A site made mostly of loops poses an awkward chemical problem: exposed backbone, charged side chains and nonpolar rings lie side by side, and a binder must suit them all. Here an antibody Fv faced such a site on a DUF952 domain-containing protein from Chytriomycetaceae. Every structure and effect described was computed by a predictive model, not measured.

Target sequence: MTSQFVYKILTTSQWPIDASKAFPTPIDERDNFVHLSTAVQAHRVASLFYSNEKTIIILTIPVANIKEGELVWEAPVHPAPIPGQEAAPPSTELYPHLYGKLTQELIGRVTEVSQNAEGKWEFTLE

Starting Fv: VH: EVQLQQSGAELVRPGALVKLSCKASGFSSTYRPIHWVKQRPEQGLELIGWIVLGNGKTIYDPKFQDKASITADTSSNTAYLQLSSLTSEDTAVYYCARGLRQLLAYWGQGTTLTVSS VL: DIKMTQSPSSMSASLGESVTITCKASRDIEYAISWYQQKPWKSPKTLIYYANRLEDGVPSRFSGSGSGQDYSLTISSLESDDTATYYCLQVYSQLWTFGSGTKLELK

Backbone model:
Amino acid sequence: MTSQFVYKILTTSQWPIDASKAFPTPIDERDNFVHLSTAVQAHRVASLFYSNEKTIIILTIPVANIKEGELVWEAPVHPAPIPGQEAAPPSTELYPHLYGKLTQELIGRVTEVSQNAEGKWEFTLE
Amino acid sequence: EVQLQQSGAELVRPGALVKLSCKASGFSSTYRPIHWVKQRPEQGLELIGWIVLGNGKTIYDPKFQDKASITADTSSNTAYLQLSSLTSEDTAVYYCARGLRQLLAYWGQGTTLTVSS
Amino acid sequence: DIKMTQSPSSMSASLGESVTITCKASRDIEYAISWYQQKPWKSPKTLIYYANRLEDGVPSRFSGSGSGQDYSLTISSLESDDTATYYCLQVYSQLWTFGSGTKLELK
């Protein structure tokens, strides 16, 4: 499955990105790469990590904008972020990681989304 | 071709200072850490610390914070390990290694340091 | 800091046998462990990553297992070329930590 786009979710305080920094979020700084998502993965990421945010920013990043070799598909390091659940066994699902600086030139589109009245994320990505 | 080329063997006296190098080539990103690993004769592997070439970020094992200084020259894709106040305990092979996030996939050939009075 | 307790420190085994080497982490490391083989005067070689994934070119007689704090490397159908020292490495935290190593000798 070859995706044409990958996605970055930010809080409203993390957008616009700070041009002086390579990594826009603390977990990216911890791991030394920008955590990205597929369209399908983005909904899960929003639910797991952004449930306390009213509004988030989704960056659409064309894969073609990323320097060859900087986008790496890898297993997650911390696969069980939900409190009270055991970590799942290793899976074959891979996540896109950007080993490079997230710059404005990489970004194809910026989408602001808010939780609906039921506190759920409803958005469509390509 | 991905390579980590380390500097040659060193024979030094106690109390001296030495700077070992590790040149990375064939890598497409400077944001993957280069790790330094110590192995004394007939002993196990000990991680000293690592550096991200792209921004100079370093992490050290506390055991080595007063012994080691890790630096980089991004223009040459080279990481350095400086060891100070050398003693016989510093006699070891020193490896650099570069990993994917989940493993150390690429290893240099190692540099033998001998500290001899 | 995460401590990795590796056992045994050494072992002997016969050709064709199966051996298991264990590493216990001081906390749950969520499968973030890799295994290395090192022969005398050589750089370490990756065998297993992410607990049970085989590195390309590594024979399938090497396998990894475990979860939580407890992980194992199993080598089946031992060959003379398997004489080496084996290490685990936790890759969960920012400061990675090796186990103390297991020397394996073929009888």
């Amino acid at each position: 499955m070859t995706s044409q786009f990958v996605y970055k979710i930010l809080t409203t305080s993390q957008w616009p990105i700070d041009a002086s920094k390579a990594f826009p979020t603390p977990i990216d700084e911890r791991d030394n790469f920008v955590h990205l998502s597929t369209a399908v993965q983005a909904h899960r990421v929003a639910s797991l990590f952004y449930s306390n945010e009213k509004t988030i920013i989704i960056l659409t990043i064309p894969v073609a904008n990323i320097k060859e070799g900087e986008l790496v598909w890898e297993a997650p390091v911390h696969p069980a972020p939900i409190p009270g659940q055991e970590a799942a066994p290793p899976s074959t699902e891979l996540y896109p990681h950007l080993y490079g600086k997230l710059t404005q030139e990489l970004i194809g589109r910026v989408t602001e989304v808010s939780q609906n009245a039921e506190g759920k994320w409803e958005f469509t990505l390509e | 071709e991905v390579q980590l080329q380390q500097s040659g063997a060193e024979l030094v006296r106690p109390g001296a200072l030495v700077k070992l190098s590790c040149k990375a080539s064939g890598f497409s990103s400077t944001y993957r850490p280069i790790h330094w690993v110590k192995q004394r004769p007939e002993q196990g592997l000990e991680l000293i610390g690592w550096i991200v070439l792209g921004n100079g970020k370093t992490i050290y094992d506390p055991k080595f914070q007063d012994k080691a200084s890790i630096t980089a020259d991004t223009s040459s894709n080279t990481a350095y390990l400086q060891l100070s106040s050398l003693t016989s305990e510093d006699t070891a092979v020193y490896y650099c290694a570069r990993g994917l996030r989940q493993l150390l996939a690429y290893w240099g050939q190692g540099t033998t340091l001998t500290v001899s009075s | 800091d995460i401590k990795m307790t590796q056992s045994p420190s050494s072992m002997s085994a016969s050709l064709g046998e199966s051996v298991t080497i264990t590493c216990k982490a001081s906390r749950d490391i969520e499968y973030a462990i890799s295994w290395y083989q090192q022969k005398p005067w050589k750089s370490p070689k990756t065998l297993i990553y992410y607990a049970n994934r085989l590195e390309d070119g590594v024979p399938s007689r090497f396998s990894g297992s475990g979860s939580g704090q407890d992980y194992s490397l199993t080598i089946s159908s031992l060959e003379s070329d398997d004489t080496a020292t084996y290490y685990c490495l936790q890759v969960y935290s920012q400061l990675w930590t090796f186990g103390s190593g297991t020397k394996l000798e073929l009888k």

Numbering runs sequentially along each chain. Antibody residues are marked heavy or light, and all others belong to the target. Each variant was built on, and compared with, the best design so far, called the parent sequence.

The first variant combined heavy S29→R and heavy R101→K. The serine had hydrogen-bonded to the backbone of Y99, while the arginine lay against F33 and V77 and bonded to E74 through its own backbone. The predicted association was strongly disfavored relative to the parent sequence. No reliable binding arrangement emerged, and neither mutation could be blamed individually.

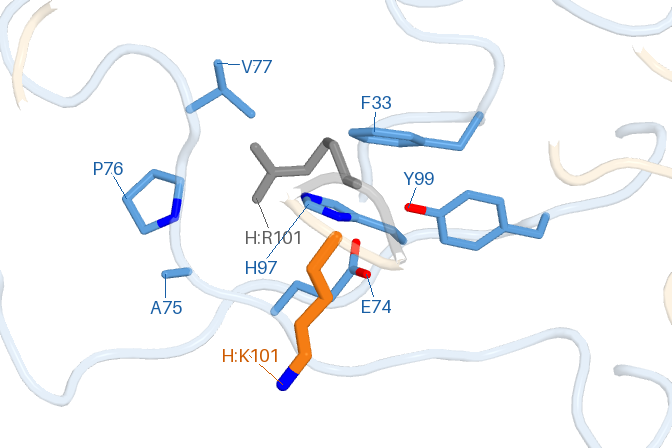
Heavy R101→K, laid onto the parent's pose near F33, E74 and V77, with the old side chain gray, the new one orange and target residues blue. Here and below, any dashes link polar atoms that lie close in one sampled model; the text goes by what most predictions agree on, which may be fewer bonds.

Heavy Y31→T replaced a ring that rested on A22, F23, Y99 and G100. As a result, computed affinity decreased sharply. The complex could not be modelled with confidence, probably because threonine was too short to cover this largely nonpolar patch.

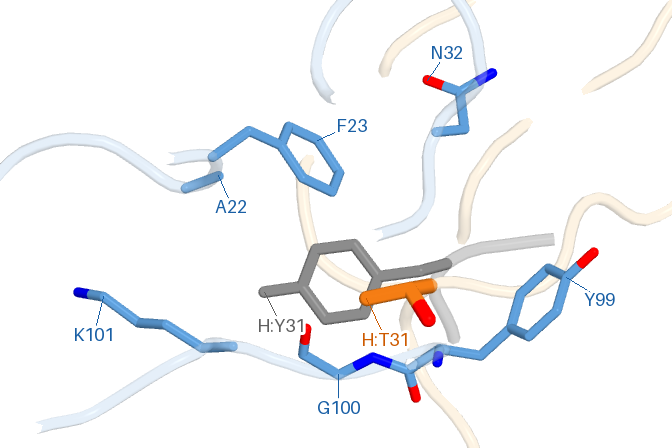
Heavy Y31→T beside A22, F23, Y99 and G100.

Heavy Y31→W exchanged the same ring for a larger one. With this mutation, the antibody was predicted to bind about equally well, and the parent sequence stood. Tryptophan kept the tyrosine's contacts and reached K101, suggesting that a broad aromatic face mattered more than the hydroxyl.

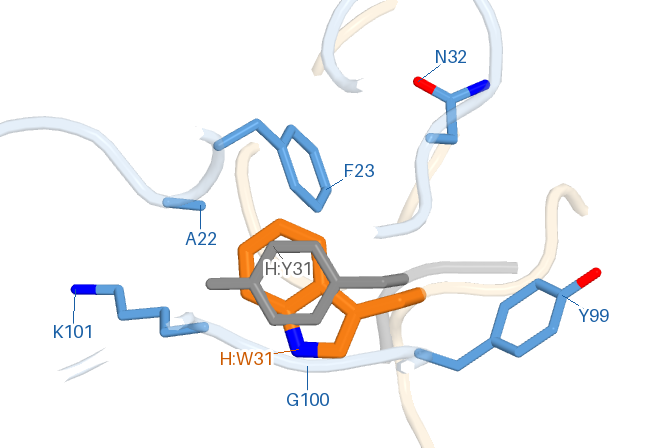
Heavy Y31→W beside A22, F23, Y99, G100 and K101.

Heavy R101→H altered the side chain lying on F33 and V77. The computed verdict was essentially unchanged binding, so arginine stayed. Histidine kept the backbone bond to E74 and added packing and another hydrogen bond there. These gains may have offset its departure from F33 and V77 and the loss of heavy Y31's contact with A22.

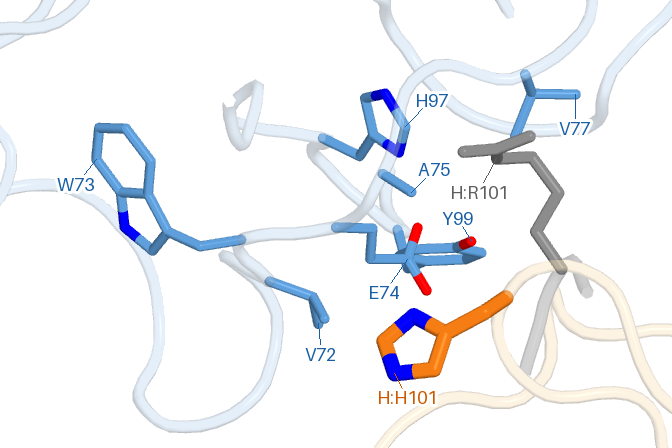
Heavy R101→H near E74, V77 and Y99.

Heavy W50→Y was paired with light Y31→F. The tryptophan had only grazed N32; the tyrosine had covered A88, P89 and P90 and hydrogen-bonded to the A88 backbone. Calculations indicated that the pair favored complex formation, and this variant became the parent sequence. Heavy Y50 packed against N32 and hydrogen-bonded to it, while light F31 kept the packing without the bond. Heavy P33 also met N32 and heavy K57 formed a salt bridge with E29, although light Q94 lost its bond to the R30 backbone. A closer fit around N32 could have contributed, but the credit could not be divided.

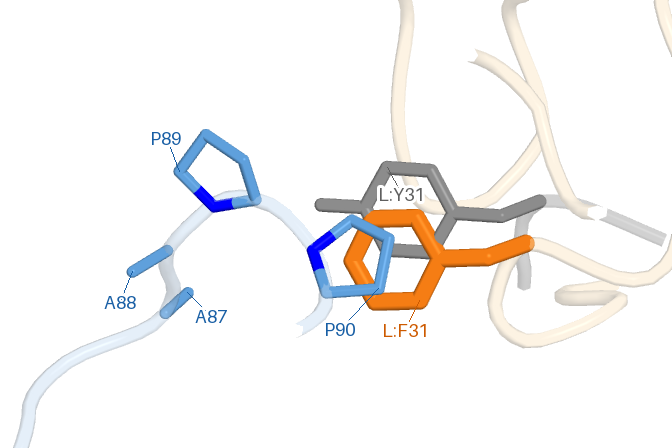
Light Y31→F against A88, P89 and P90.

Light F31→N put a small amide in place of the ring covering A88, P89 and P90. The target was predicted to be held more weakly. Asparagine made no lasting contact, and light Y50 lost P90 too. Proline rings stack well against aromatic faces, which likely explained why tyrosine and phenylalanine suited this position.

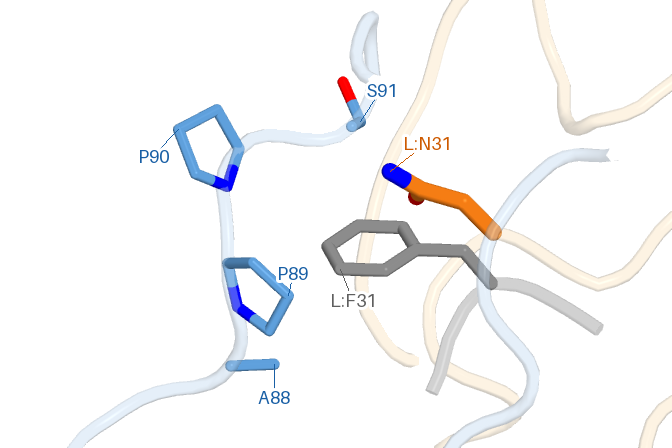
Light F31→N near A88, P89 and P90.

Heavy L100→T changed a residue that barely reached E74. For this variant, the modelled association was favored over the parent sequence, and the mutation was kept. Threonine only brushed E74 and Y99. Light Q94 regained its bond to R30, while the heavy K57 salt bridge and the backbone bond from heavy R101 to E74 disappeared. A small polar group may have suited the nearby carboxylate better than leucine, though the contacts gave no clear explanation.

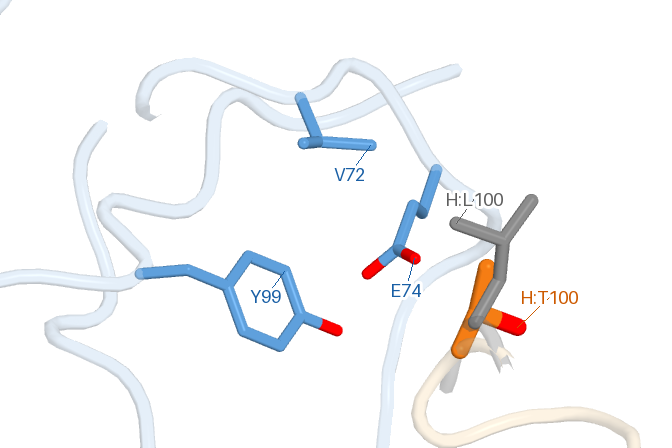
Heavy L100→T near V72, E74 and Y99.

Light S93→I altered a residue with no persistent target contact. Predicted affinity decreased as a result. Isoleucine made no steady contact either, but neighboring light Q94 lost its bond to R30, while heavy R101 recovered its bond to E74. The branched side chain perhaps disturbed the loop presenting the glutamine.

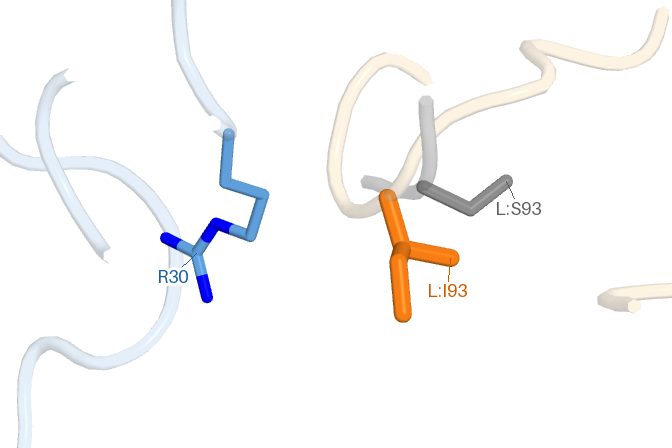
Light S93→I near R30.

Heavy Y31→L and heavy P33→I together replaced the ring on the A22, F23, Y99 and G100 patch and the proline against N32. With both in place, the antibody was expected to bind worse. Leucine found no stable contact, and isoleucine merely skimmed N32 and Y99. The pose shifted: heavy R101 gained D31, but heavy S28 left G69 and heavy S29 lost its bond to Y99. This fitted a need for an aromatic at heavy 31, although losing the rigid proline could also have mattered.

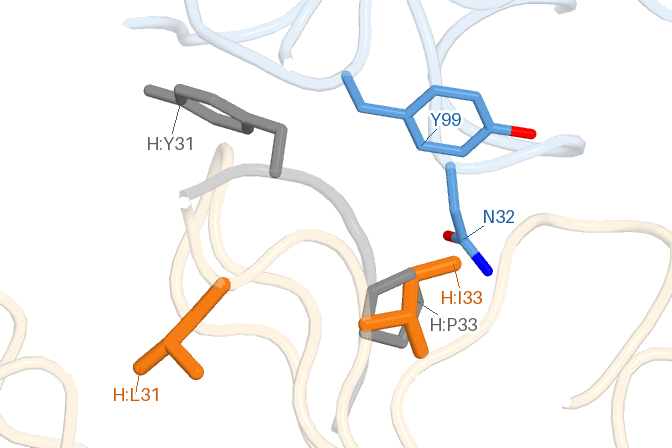
Heavy Y31→L and heavy P33→I near N32 and Y99, with the parent laid onto the variant's pose.

Light F31→Q and light Y92→Q exchanged the rings resting on P89 and P90 and on H78, respectively; the tyrosine's backbone had also bonded to H78. The computed verdict was greatly reduced binding. Light Q31 had no steady partner, light Q92 scarcely touched H78 and A80, and light Y50 and light N52 lost contacts with the target's prolines. Flexible amides were apparently poor substitutes for flat rings, though their separate costs were unknown.

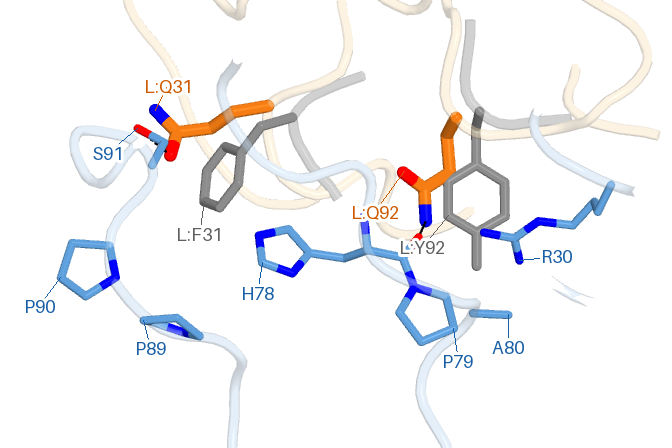
Light F31→Q and light Y92→Q near H78, P89 and P90.

Heavy R32→M changed a side chain packed against Y99. Calculations indicated that it favored complex formation, and it joined the parent sequence. Methionine kept the Y99 contact, and heavy R101 now reached D31. Plausibly, methionine offered similar nonpolar length without the cost of partly burying a charge.

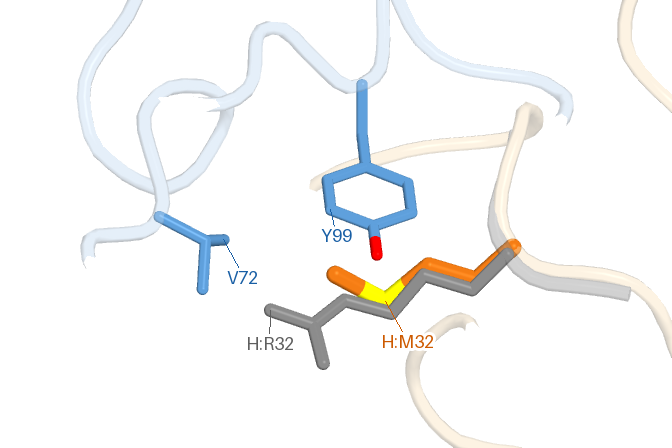
Heavy R32→M near V72 and Y99.

Light E30→D shortened a side chain at the fringe of H78 and P79, while light Y50→E replaced a ring on A75 and P90. Should both be adopted, the prediction ran, the target would be held more weakly. The aspartate just reached H78, and the glutamate kept A75 but not P90. Heavy R101 also lost D31, and heavy Q102 lost a bond to the A75 backbone. A carboxylate seemed ill suited to covering proline, but that mutation was not tested alone.

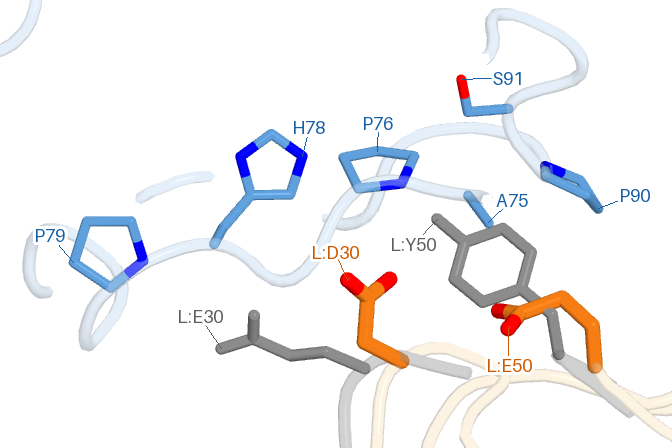
Light Y50→E and light E30→D near A75, H78, P79 and P90.

Heavy V52→F enlarged a residue in marginal contact with N32. The predicted association was strongly disfavored relative to the parent sequence. Phenylalanine did pack on N32, but heavy Y50 lost its hydrogen bond there, and heavy S28 traded G69 for bonds to K67 and E68. The bulky ring probably displaced its neighbors, so added contact did not mean a better fit.

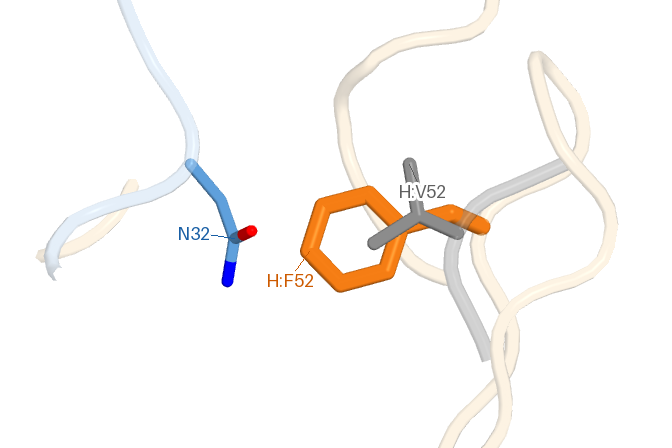
Heavy V52→F beside N32.

Light Y92→F removed the hydroxyl from the ring against H78. Computed affinity held roughly steady, and tyrosine was retained. Phenylalanine still packed on H78 and bonded to it through its backbone, suggesting that the hydroxyl was dispensable.

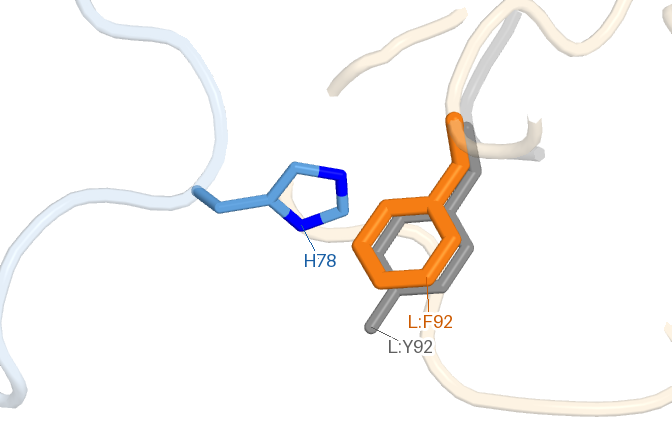
Light Y92→F against H78.

Heavy Y50→W restored the original residue in place of the tyrosine bonded to N32. The antibody was predicted to bind about equally well, and the parent sequence was kept. Tryptophan only grazed N32, while heavy Q102 gained contact with E74. The hydrogen bond thus seemed worth little here, hinting that light Y31→F had contributed to the earlier paired gain, though the background had since changed.

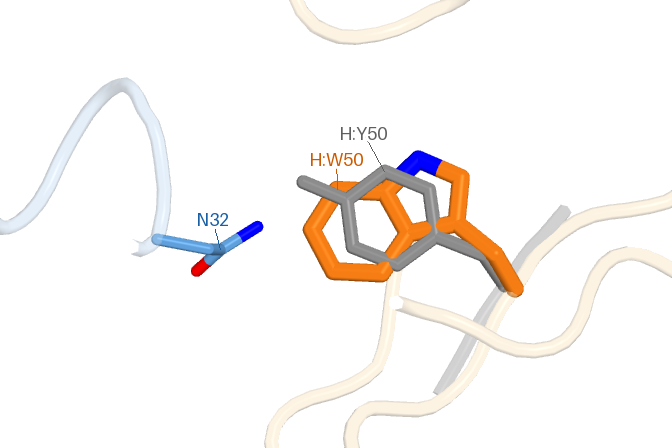
Heavy Y50→W beside N32.

Heavy Y31→R and light Y50→V replaced the rings on A22, F23, Y99 and G100 and on A75 and P90, respectively. The modelled verdict was much reduced binding. Arginine kept only Y99 and G100, valine hardly reached A75, and heavy S28 lost its bond to G69. Either mutation could have dominated, since both gave up nonpolar coverage.

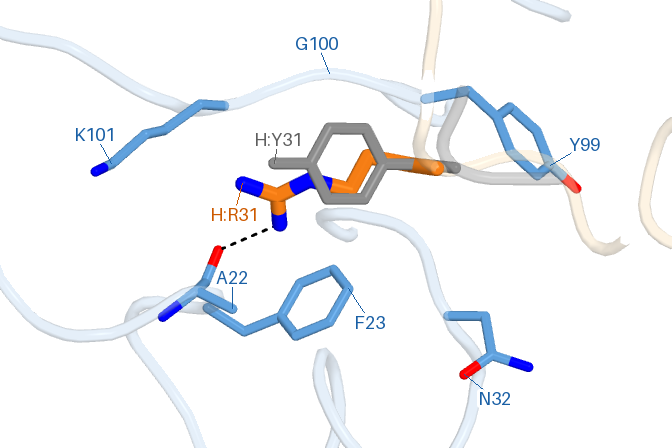
Heavy Y31→R near A22, F23, Y99 and G100.

Heavy S28→K replaced a serine that touched G69 and hydrogen-bonded to its backbone. Calculations indicated that this was about neutral toward complex formation, so serine remained. Lysine still touched G69 but swapped the bond for a salt bridge with E68, apparently an even trade.

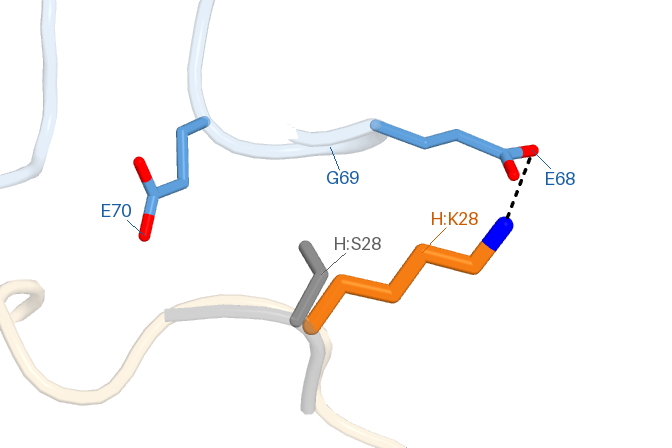
Heavy S28→K near E68, G69 and E70.

The best design overall carried heavy R32→M, heavy W50→Y, heavy L100→T and light Y31→F, and was predicted to bind far better than the starting Fv. In its confidently modelled interface, heavy T100 hydrogen-bonded to E74 and heavy R101 formed a salt bridge with D31.

Final Fv: VH: EVQLQQSGAELVRPGALVKLSCKASGFSSTYMPIHWVKQRPEQGLELIGYIVLGNGKTIYDPKFQDKASITADTSSNTAYLQLSSLTSEDTAVYYCARGTRQLLAYWGQGTTLTVSS VL: DIKMTQSPSSMSASLGESVTITCKASRDIEFAISWYQQKPWKSPKTLIYYANRLEDGVPSRFSGSGSGQDYSLTISSLESDDTATYYCLQVYSQLWTFGSGTKLELK

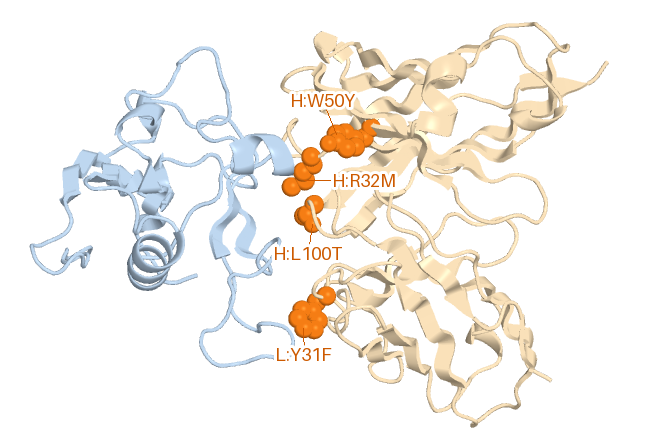
The final complex, with the target pale blue, the antibody pale orange and side chains that differ from the start as orange spheres.

Above all, the predictions favored aromatic rings on the target's nonpolar patches: tyrosine or tryptophan at heavy 31, over F23 and Y99, and phenylalanine or tyrosine at light 31, over P89 and P90. Rings at light 50 and light 92 also appeared useful, though they were removed only in paired mutations. Methionine was preferred to arginine at heavy 32, and threonine to leucine at heavy 100. Polar contacts allowed more latitude, with serine or lysine accepted at heavy 28, tyrosine or tryptophan at heavy 50, and arginine or histidine at heavy 101. The models argued against replacing the contact rings with nonaromatic side chains, and against extra bulk at heavy 52 or light 93.